User: The target is an MBL fold hydrolase from Bacillota.

Target sequence: MKIDSIRVGFISTNCYLLCDEETGVCALIDPGDKPEQVADMVSRSGCRLEYILLTHGHFDHTTAVRPLLEKYPDVPVYIHEKDVTDQPPKHMDMMFSRLPEHNQRYYKEGDTLTLGSLTIRVMETPGHTQGSVCLLVGDVMFSGDTLFRGSCGRTDFAGGDPKAMLASLDRLAALPGNYKVYPGHEGATELDYERRVNPFMTRRLSL

Starting binder: QPTEEELKKVLAKLEKLLKNKKYDEAYDLMEKFKEENDVDDISDEDYMVFFLVEQLYKAKKTGGRIY

The predicted pose of the binder on its target:
Amino acid sequence: MKIDSIRVGFISTNCYLLCDEETGVCALIDPGDKPEQVADMVSRSGCRLEYILLTHGHFDHTTAVRPLLEKYPDVPVYIHEKDVTDQPPKHMDMMFSRLPEHNQRYYKEGDTLTLGSLTIRVMETPGHTQGSVCLLVGDVMFSGDTLFRGSCGRTDFAGGDPKAMLASLDRLAALPGNYKVYPGHEGATELDYERRVNPFMTRRLSL
Amino acid sequence: QPTEEELKKVLAKLEKLLKNKKYDEAYDLMEKFKEENDVDDISDEDYMVFFLVEQLYKAKKTGGRIY
């Protein structure tokens, strides 16, 4: 398994490329901007793109999806349905507008996706948004905007819920074993480190 | 409602200001434009620029996190 990343957009979102080198397939996670540079990362990997996976529906994680579908017209895009709307963005509710049926897919708690020899597991972690998920692959976690190094996502945007966030962080802390954590913003961390020092997991800070 | 040309011009100015991290100027420009124009009917993609201006401005003013 190989993980590449680029930082994209005005607020430096981490876009990840998850490659199964053994079978030559890959998935994009949170392509938030710079669709040409994201597509170039996919091309340079030598892997075939099988999925676009969204940790949540905020624009800074999703804005390159539609341009990327021009190059990859048959790629399914997965998101939790609670972050999807049929409403136009003029009524900004921090939601992802539904894609055409050909590309639109949904995942929820306990779902799995096969990526070559890899199994991607979906864990619902509401709080930043109602449809926020973490993606678990072996001992790796893509935490979106739920868990950051020493912090967590804001809960004061539309659909945010501070109690749900603290409960989701408790669920992450209760997972067996250690995880390398790849967040939506900032640098990577480890779940064992966050269990020990993260003030929202140790409850030294409240939301 | 603004004309398509008026909207395109203000969005280009806002995007440039955001790229240069001039959030106060972007916010002032957006608010002035909204005072003179009804923006309720503009497209999804265009409204996202206004939303981003508001969120980055508020984060700057509160000293809070952007995400």
């Amino acid at each position: 398994m190989k993980i590449d990343s680029i930082r994209v957009g005005f607020i430096s979102t981490n876009c990840y490329l998850l490659c199964d080198e053994e079978t030559g397939v890959c998935a994009l996670i949170d392509p938030g901007d710079k669709p040409e540079q994201v597509a170039d990362m996919v091309s340079r990997s030598g892997c075939r793109l099988e999925y676009i996976l969204l940790t949540h529906g905020h624009f800074d994680h999703t804005t390159a999806v539609r341009p990327l579908l021009e190059k990859y017209p048959d790629v399914p895009v997965y998101i939790h349905e609670k972050d999807v709307t049929d409403q136009p963005p003029k009524h900004m509710d921090m939601m992802f507008s539904r894609l055409p049926e050909h590309n639109q897919r949904y995942y929820k708690e306990g779902d799995t996706l096969t990526l070559g020899s890899l199994t991607i597991r979906v864990m619902e972690t509401p709080g930043h948004t109602q449809g926020s998920v973490c993606l678990l692959v072996g001992d790796v976690m893509f935490s979106g905007d739920t868990l950051f190094r020493g912090s967590c996502g804001r809960t004061d945007f539309a659909g945010g819920d501070p109690k749900a966030m603290l409960a989701s962080l408790d669920r992450l802390a209760a997972l067996p074993g250690n995880y390398k954590v790849y967040p939506g913003h900032e640098g990577a961390t480890e779940l064992d480190y966050e269990r020990r020092v993260n003030p929202f997991m140790t409850r030294r800070l409240s939301l | 409602q603004p004309t398509e040309e008026e909207l395109k011009k203000v969005l280009a100015k806002l995007e440039k200001l955001l790229k240069n991290k001039k959030y106060d100027e972007a916010y002032d420009l957006m608010e002035k434009f909204k005072e003179e124009n009804d923006v309720d009917d503009i497209s999804d993609e265009d409204y996202m620029v206004f939303f981003l201006v508001e969120q980055l401005y508020k984060a700057k003013k509160t000293g809070g996190r952007i995400y």

All structures and binding outcomes here are computed, and none has been measured.

Does the binder's Gln55→Trp variant bind the target more tightly than the starting design?

Expert: No, predicted binding is essentially unchanged. Gln55, in the binder's third helix, rests against the target's Phe157. Tryptophan keeps that contact and also reaches the target's Ile11, His58, Phe59 and Met94, while binder Lys19 loses target Phe10. The extra packing brings no clear benefit, so the starting design remains the incumbent.

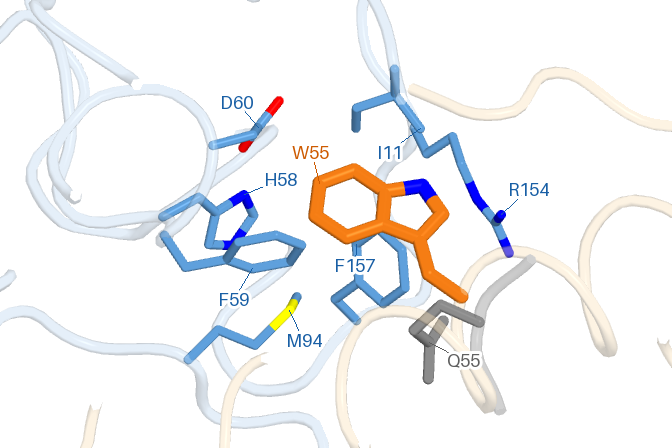
Gln55→Trp near target Ile11, Phe59 and Phe157, with the old side chain gray, the new one orange and target residues blue. Throughout, dashed lines are the polar contacts of just the one model drawn; some don't hold up in repeat predictions, and the text doesn't count them.

User: Does Arg65→Phe leave the binder's affinity intact?

Expert: No, predicted affinity drops. Arg65, in the binder's tail loop, hydrogen-bonds to the backbone of target Cys152, packs against target Arg154 and bonds to it through its own backbone. With phenylalanine, no reliable pose emerges. The ring cannot donate a hydrogen bond, which may matter here.

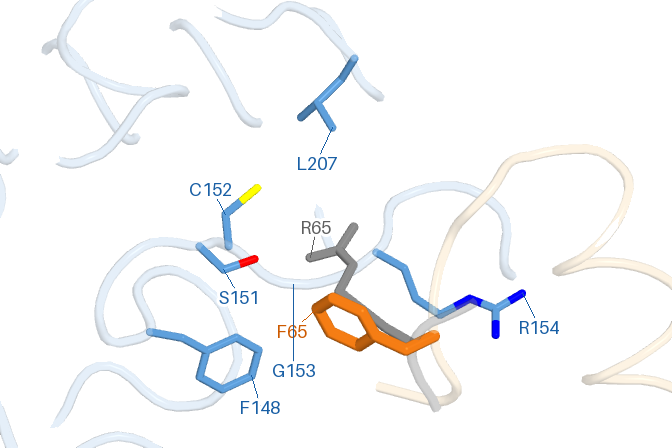
Arg65→Phe beside target Cys152, Gly153 and Arg154.

User: Would Leu56→Ile make a stronger or weaker binder?

Expert: Neither; it is predicted to be comparable. Leu56, in helix 3, touches target Ile11. Isoleucine makes no consistent target contact, though binder Asp44 gains a hydrogen bond to target His91. This swap between similar hydrophobic residues seems tolerated, but the incumbent keeps leucine.

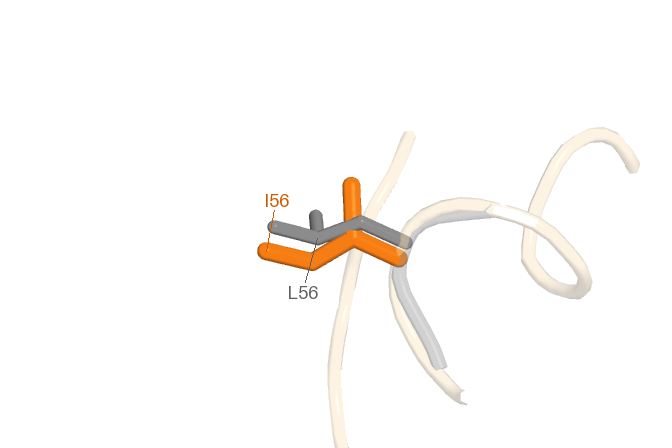
Leu56→Ile, with the old binder laid onto the new pose and no target residue close enough to draw.

User: Does Arg65→Glu bind more tightly than the incumbent?

Expert: No, less tightly in the prediction, and its placement on the target becomes uncertain. Like phenylalanine, glutamate cannot donate a side-chain hydrogen bond to the backbone of target Cys152, and it also reverses the charge. Both results suggest that this site favors arginine's long, donor-rich side chain.

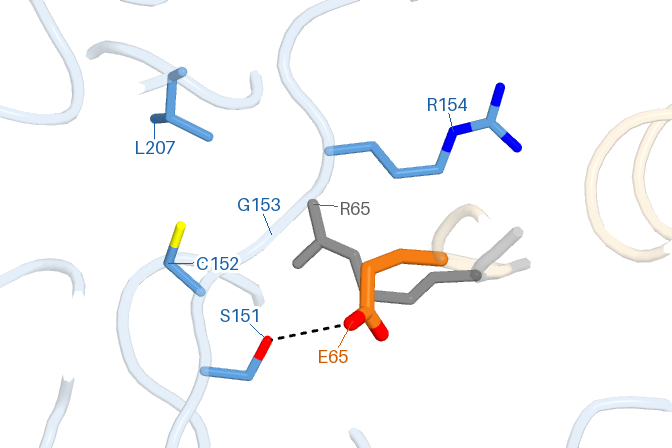
Arg65→Glu near target Ser151, Cys152 and Arg154.

User: Does Leu52→Ala tighten binding to the target?

Expert: Yes, it is predicted to bind more tightly. Leu52, in helix 3, lies against the target's Phe10 and Phe59, and alanine retains only Phe10. Its neighbors adjust: binder Tyr47 gains target Phe59, binder Met48 gains target Thr63, and binder Phe51 trades target Met92 for Ile11. A smaller side chain plausibly lets the helix settle better. This variant becomes the incumbent.

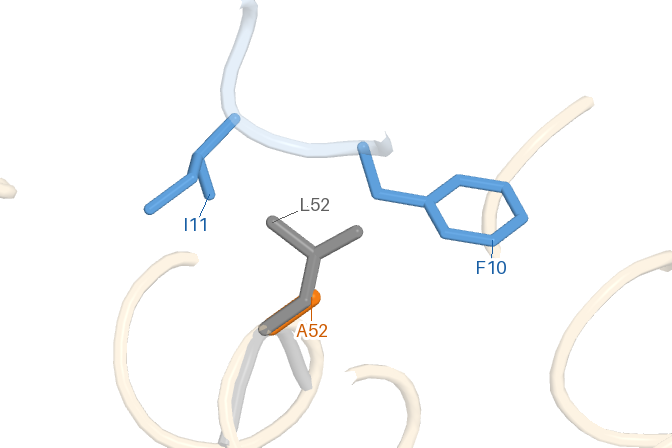
Leu52→Ala by target Phe10 and Ile11, with the old binder laid onto the new pose.

User: Does affinity survive Ile42→Gln?

Expert: No, it is predicted to fall. Ile42, in the binder loop before helix 3, only grazes the target's Pro89 and His91, yet the glutamine variant has no dependable pose. Such faint contacts do not explain the loss. Isoleucine may help hold the binder's own shape.

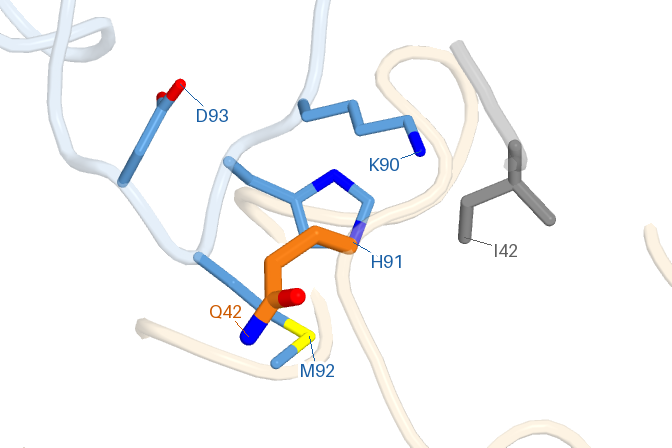
Ile42→Gln near target Lys90, His91 and Met92, with the variant laid onto the earlier pose.

User: With Glu45→Val, would you call the binder stronger or weaker?

Expert: Neither; the prediction is much as before. Glu45, early in helix 3, just brushes target Thr63, and valine packs against it. Valine's methyl groups can suit a threonine neighbor, but the contact brings no evident gain, and glutamate stays.

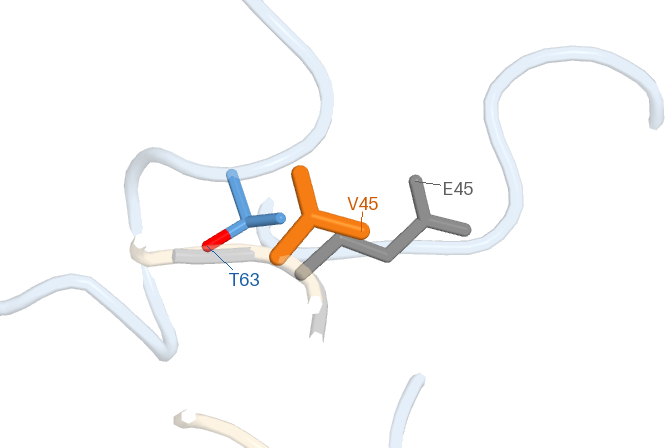
Glu45→Val next to target Thr63.

User: Does Phe51→Asn hold the target more tightly than the incumbent does?

Expert: Yes, more tightly, as modelled. Phe51, midway along helix 3, packs against the target's Ile11, Phe59, Met94 and Phe157. Asparagine keeps Phe59 and hydrogen-bonds to the backbone of the target's His91 and Met92. Binder Gln55 and Tyr67 pick up target Ile11, although Gln55 loses a hydrogen bond to target Arg154.

The likely lesson is that a hydrophobic-looking patch can offer backbone groups that a small amide satisfies and a ring cannot. Asn51 is carried forward.

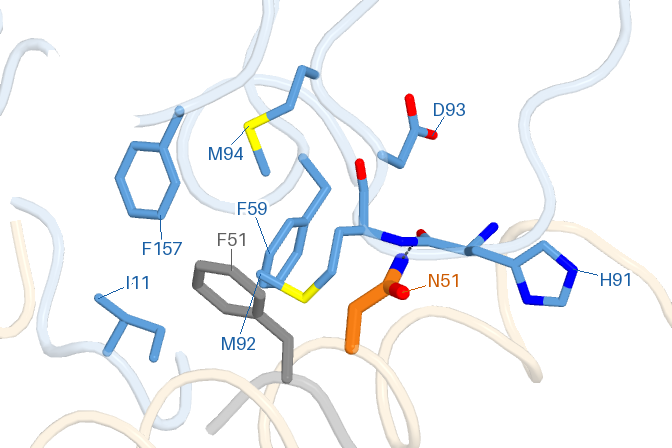
Phe51→Asn among target Phe59, His91, Met92 and Met94.

User: Is binding any tighter with Tyr67→Phe?

Expert: No, computed binding is essentially unchanged. Tyr67, the binder's last residue, packs against the target's Ile11, Phe148, His185 and Glu186, hydrogen-bonds to Glu186, and pairs backbone to backbone with target Arg154. Phenylalanine gives up Ile11 and the bond to Glu186 but keeps the rest. The hydroxyl appears dispensable, though the incumbent retains it.

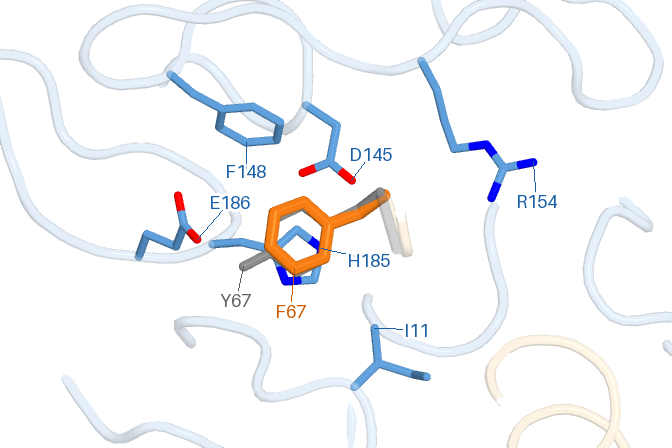
Tyr67→Phe beside target Phe148, Arg154, His185 and Glu186.

User: Does Tyr67→Leu leave affinity intact?

Expert: No, predicted affinity drops sharply, and the binder can no longer be placed with confidence. Leucine is hydrophobic but lacks a flat ring to lay against the target's Phe148 and His185. Since phenylalanine is tolerated, the aromatic ring is probably what this site needs.

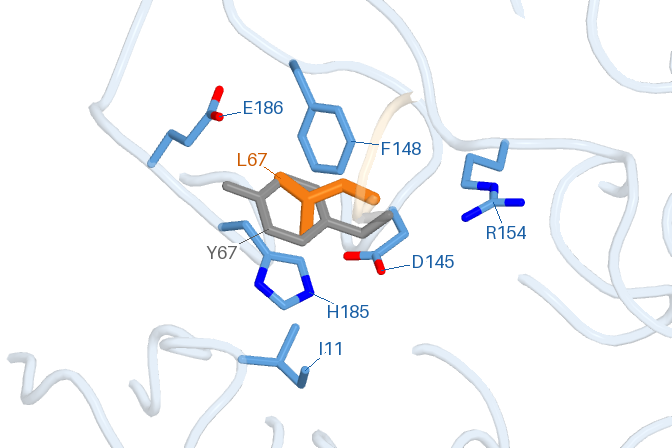
Tyr67→Leu near target Phe148, His185 and Glu186.

User: Would Asp44→Tyr give a stronger or weaker binder?

Expert: Stronger, by prediction. Asp44, at the start of helix 3, touches only target Pro89. Tyrosine keeps that contact, packs against target Thr63 and hydrogen-bonds to target Thr62. Its longer reach and polar tip seem to outweigh binder Tyr47 losing target His91 and binder Tyr67 losing target Ile11. Tyr44 joins the incumbent.

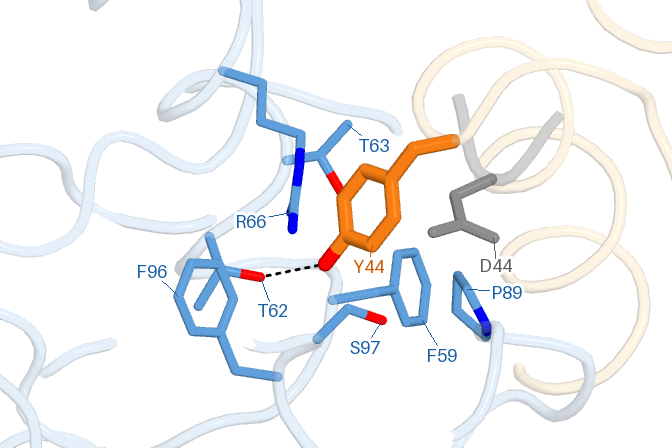
Asp44→Tyr among target Thr62, Thr63 and Pro89.

User: Does Glu54→Leu bind more tightly than the incumbent?

Expert: No, it is expected to bind far less tightly. Glu54, in helix 3, packs against target Met92. Leucine might seem a natural partner for methionine, but it makes no lasting target contact, and binder Gln55 loses Met92 too, while binder Tyr67 regains target Ile11. Weaker packing on that target loop may contribute, but hardly explains so large a drop.

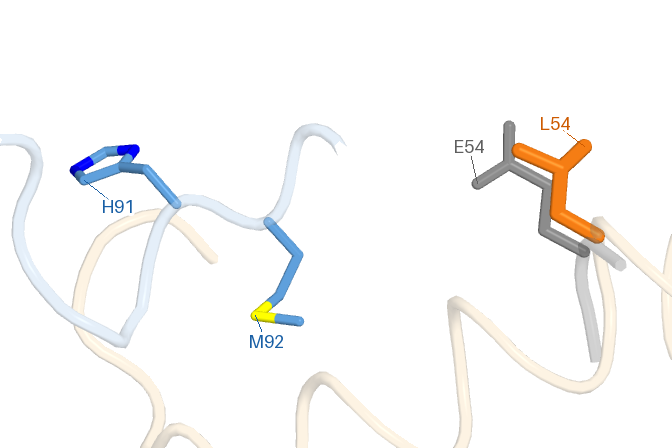
Glu54→Leu beside target His91 and Met92.

User: Does Ala52→Met bind the target more tightly?

Expert: No; predicted binding is much weaker. In the incumbent, Ala52 fits against the target's Phe10 and Phe59, whereas methionine leaves no trustworthy pose. With alanine also outperforming leucine, the inference is that there is little room here, and a long side chain keeps the helix from seating well.

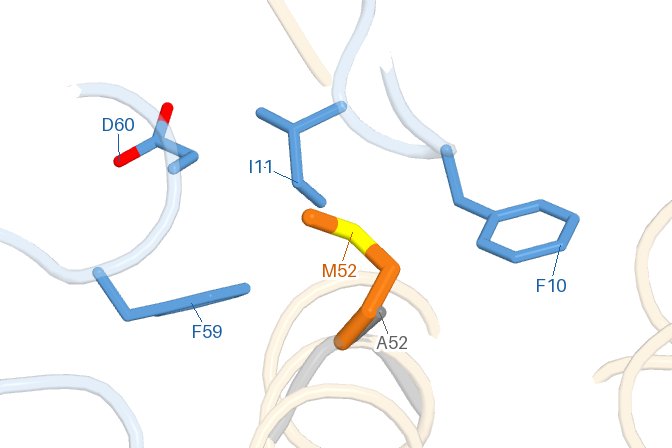
Ala52→Met near target Phe10, Ile11 and Phe59, with the variant laid onto the earlier pose.

User: Is affinity preserved with Tyr44→Phe?

Expert: No, modelled affinity falls steeply. Phenylalanine still packs against the target's Thr63 and Pro89 but cannot hydrogen-bond to Thr62, and binder Ala52 loses target Phe10. Only the hydroxyl is removed, so that bond is probably important. The same edit is tolerated at binder position 67, so a hydroxyl's value depends on its site.

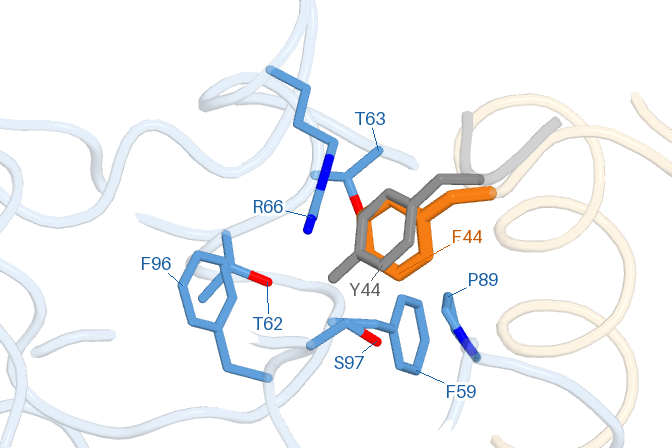
Tyr44→Phe by target Thr62, Thr63 and Pro89.

User: Would you call Tyr44→Leu stronger or weaker?

Expert: Weaker, in the prediction. Leucine keeps target Pro89 but loses Thr63 and the bond to Thr62. Contacts shift along the helix: binder Glu45 leaves target Thr63, binder Glu54 leaves target Met92, binder Ala52 swaps target Phe10 for Ile11, and binder Gln55 gains target Phe157. This again points to the hydroxyl, though it is unclear why leucine costs less than phenylalanine.

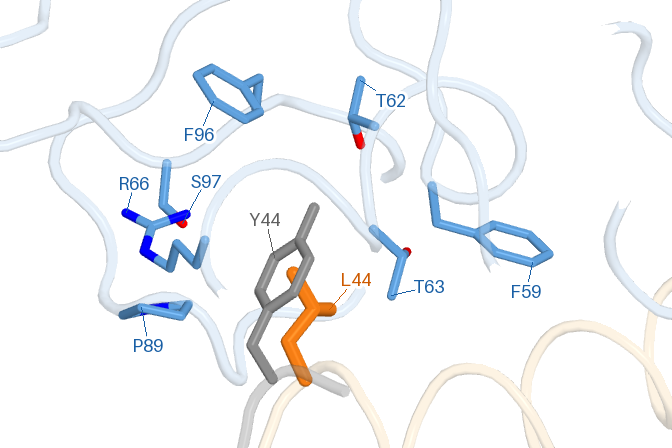
Tyr44→Leu near target Thr62, Thr63 and Pro89.

User: Does Met48→Ala bind more tightly than the incumbent?

Expert: Yes, predicted binding is tighter. Met48, a helical turn from Tyr44, packs against the target's Phe59 and Thr63, and alanine touches both as well. Binder Tyr44 now leaves target Pro89 and reaches Phe96 and Ser97, and binder Glu45 meets target Arg66, while binder Arg65 loses a hydrogen bond to target Ser151. Removing bulk probably lets this end of the helix nestle closer. Ala48 is kept.

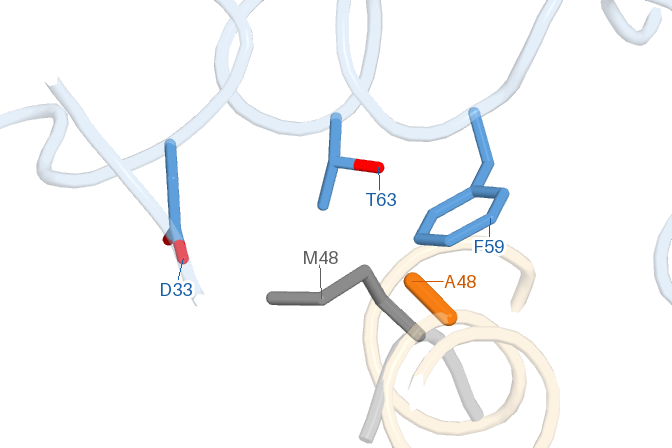
Met48→Ala against target Phe59 and Thr63.

User: In this incumbent, does Tyr44→Asp tighten binding?

Expert: No; computed binding is far weaker. Tyr44 here packs against the target's Phe59, Met94, Phe96 and Ser97 and bonds to Thr62. Aspartate exchanges all that for a salt bridge with target Arg66 and contact with Pro89, while binder Glu45 loses its packing on Arg66. The charge pair apparently cannot replace a well-seated ring and hydroxyl.

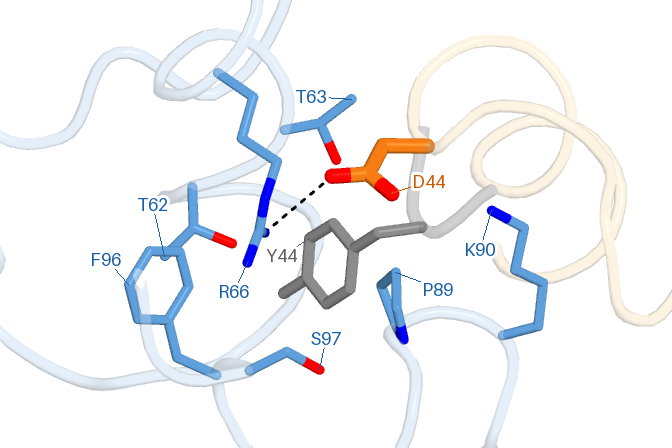
Tyr44→Asp among target Thr62, Arg66, Pro89 and Phe96.

User: Does Leu56→Asp leave affinity intact?

Expert: No, predicted affinity drops greatly, and no convincing pose remains. Binder Leu56 now lies against the target's Phe10 and Ile11, a nonpolar surface that offers a carboxylate no partner. Isoleucine's earlier tolerance suggests that hydrophobic character matters more than exact shape. Leucine stays.

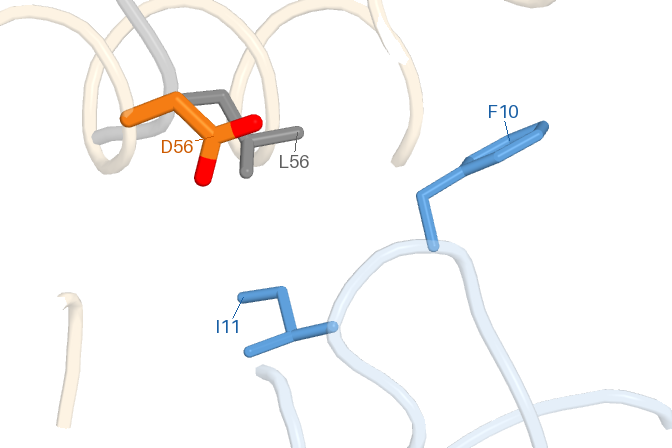
Leu56→Asp beside target Phe10 and Ile11.

User: Which design is best overall, and what does this target want from a binder?

Expert: The best carries Asp44→Tyr + Met48→Ala + Phe51→Asn + Leu52→Ala. It is predicted to bind far better than the starting design, with a confidently modelled interface.

Final binder: QPTEEELKKVLAKLEKLLKNKKYDEAYDLMEKFKEENDVDDISYEDYAVFNAVEQLYKAKKTGGRIY

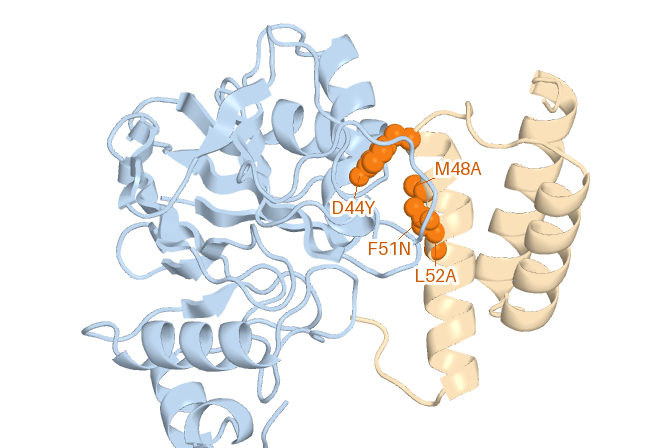
The final complex, with the target pale blue, the binder pale orange and side chains that differ from the start as orange spheres.

The predictions favor an interface carried by the binder's third helix and tail. On the helix, they favor alanine at 48 and 52, facing the target's Phe10, Phe59 and Thr63. Polar groups help where they find a partner: binder Tyr44 bonds to target Thr62, and binder Asn51 to the backbone of target Met92. Position 56 suits a hydrophobic residue beside target Phe10 and Ile11. In the tail, they favor arginine at 65, by target Cys152 and Arg154, and an aromatic ring at 67, against target Phe148 and His185.

They argue against long side chains at binder positions 48 and 52, losing the tyrosine at 44, aspartate at 56, and leucine at 67. Binder Ile42 and Glu54 also seem worth keeping, for less clear reasons. Extra contact alone, as with Trp55 or Val45, brings no clear predicted gain.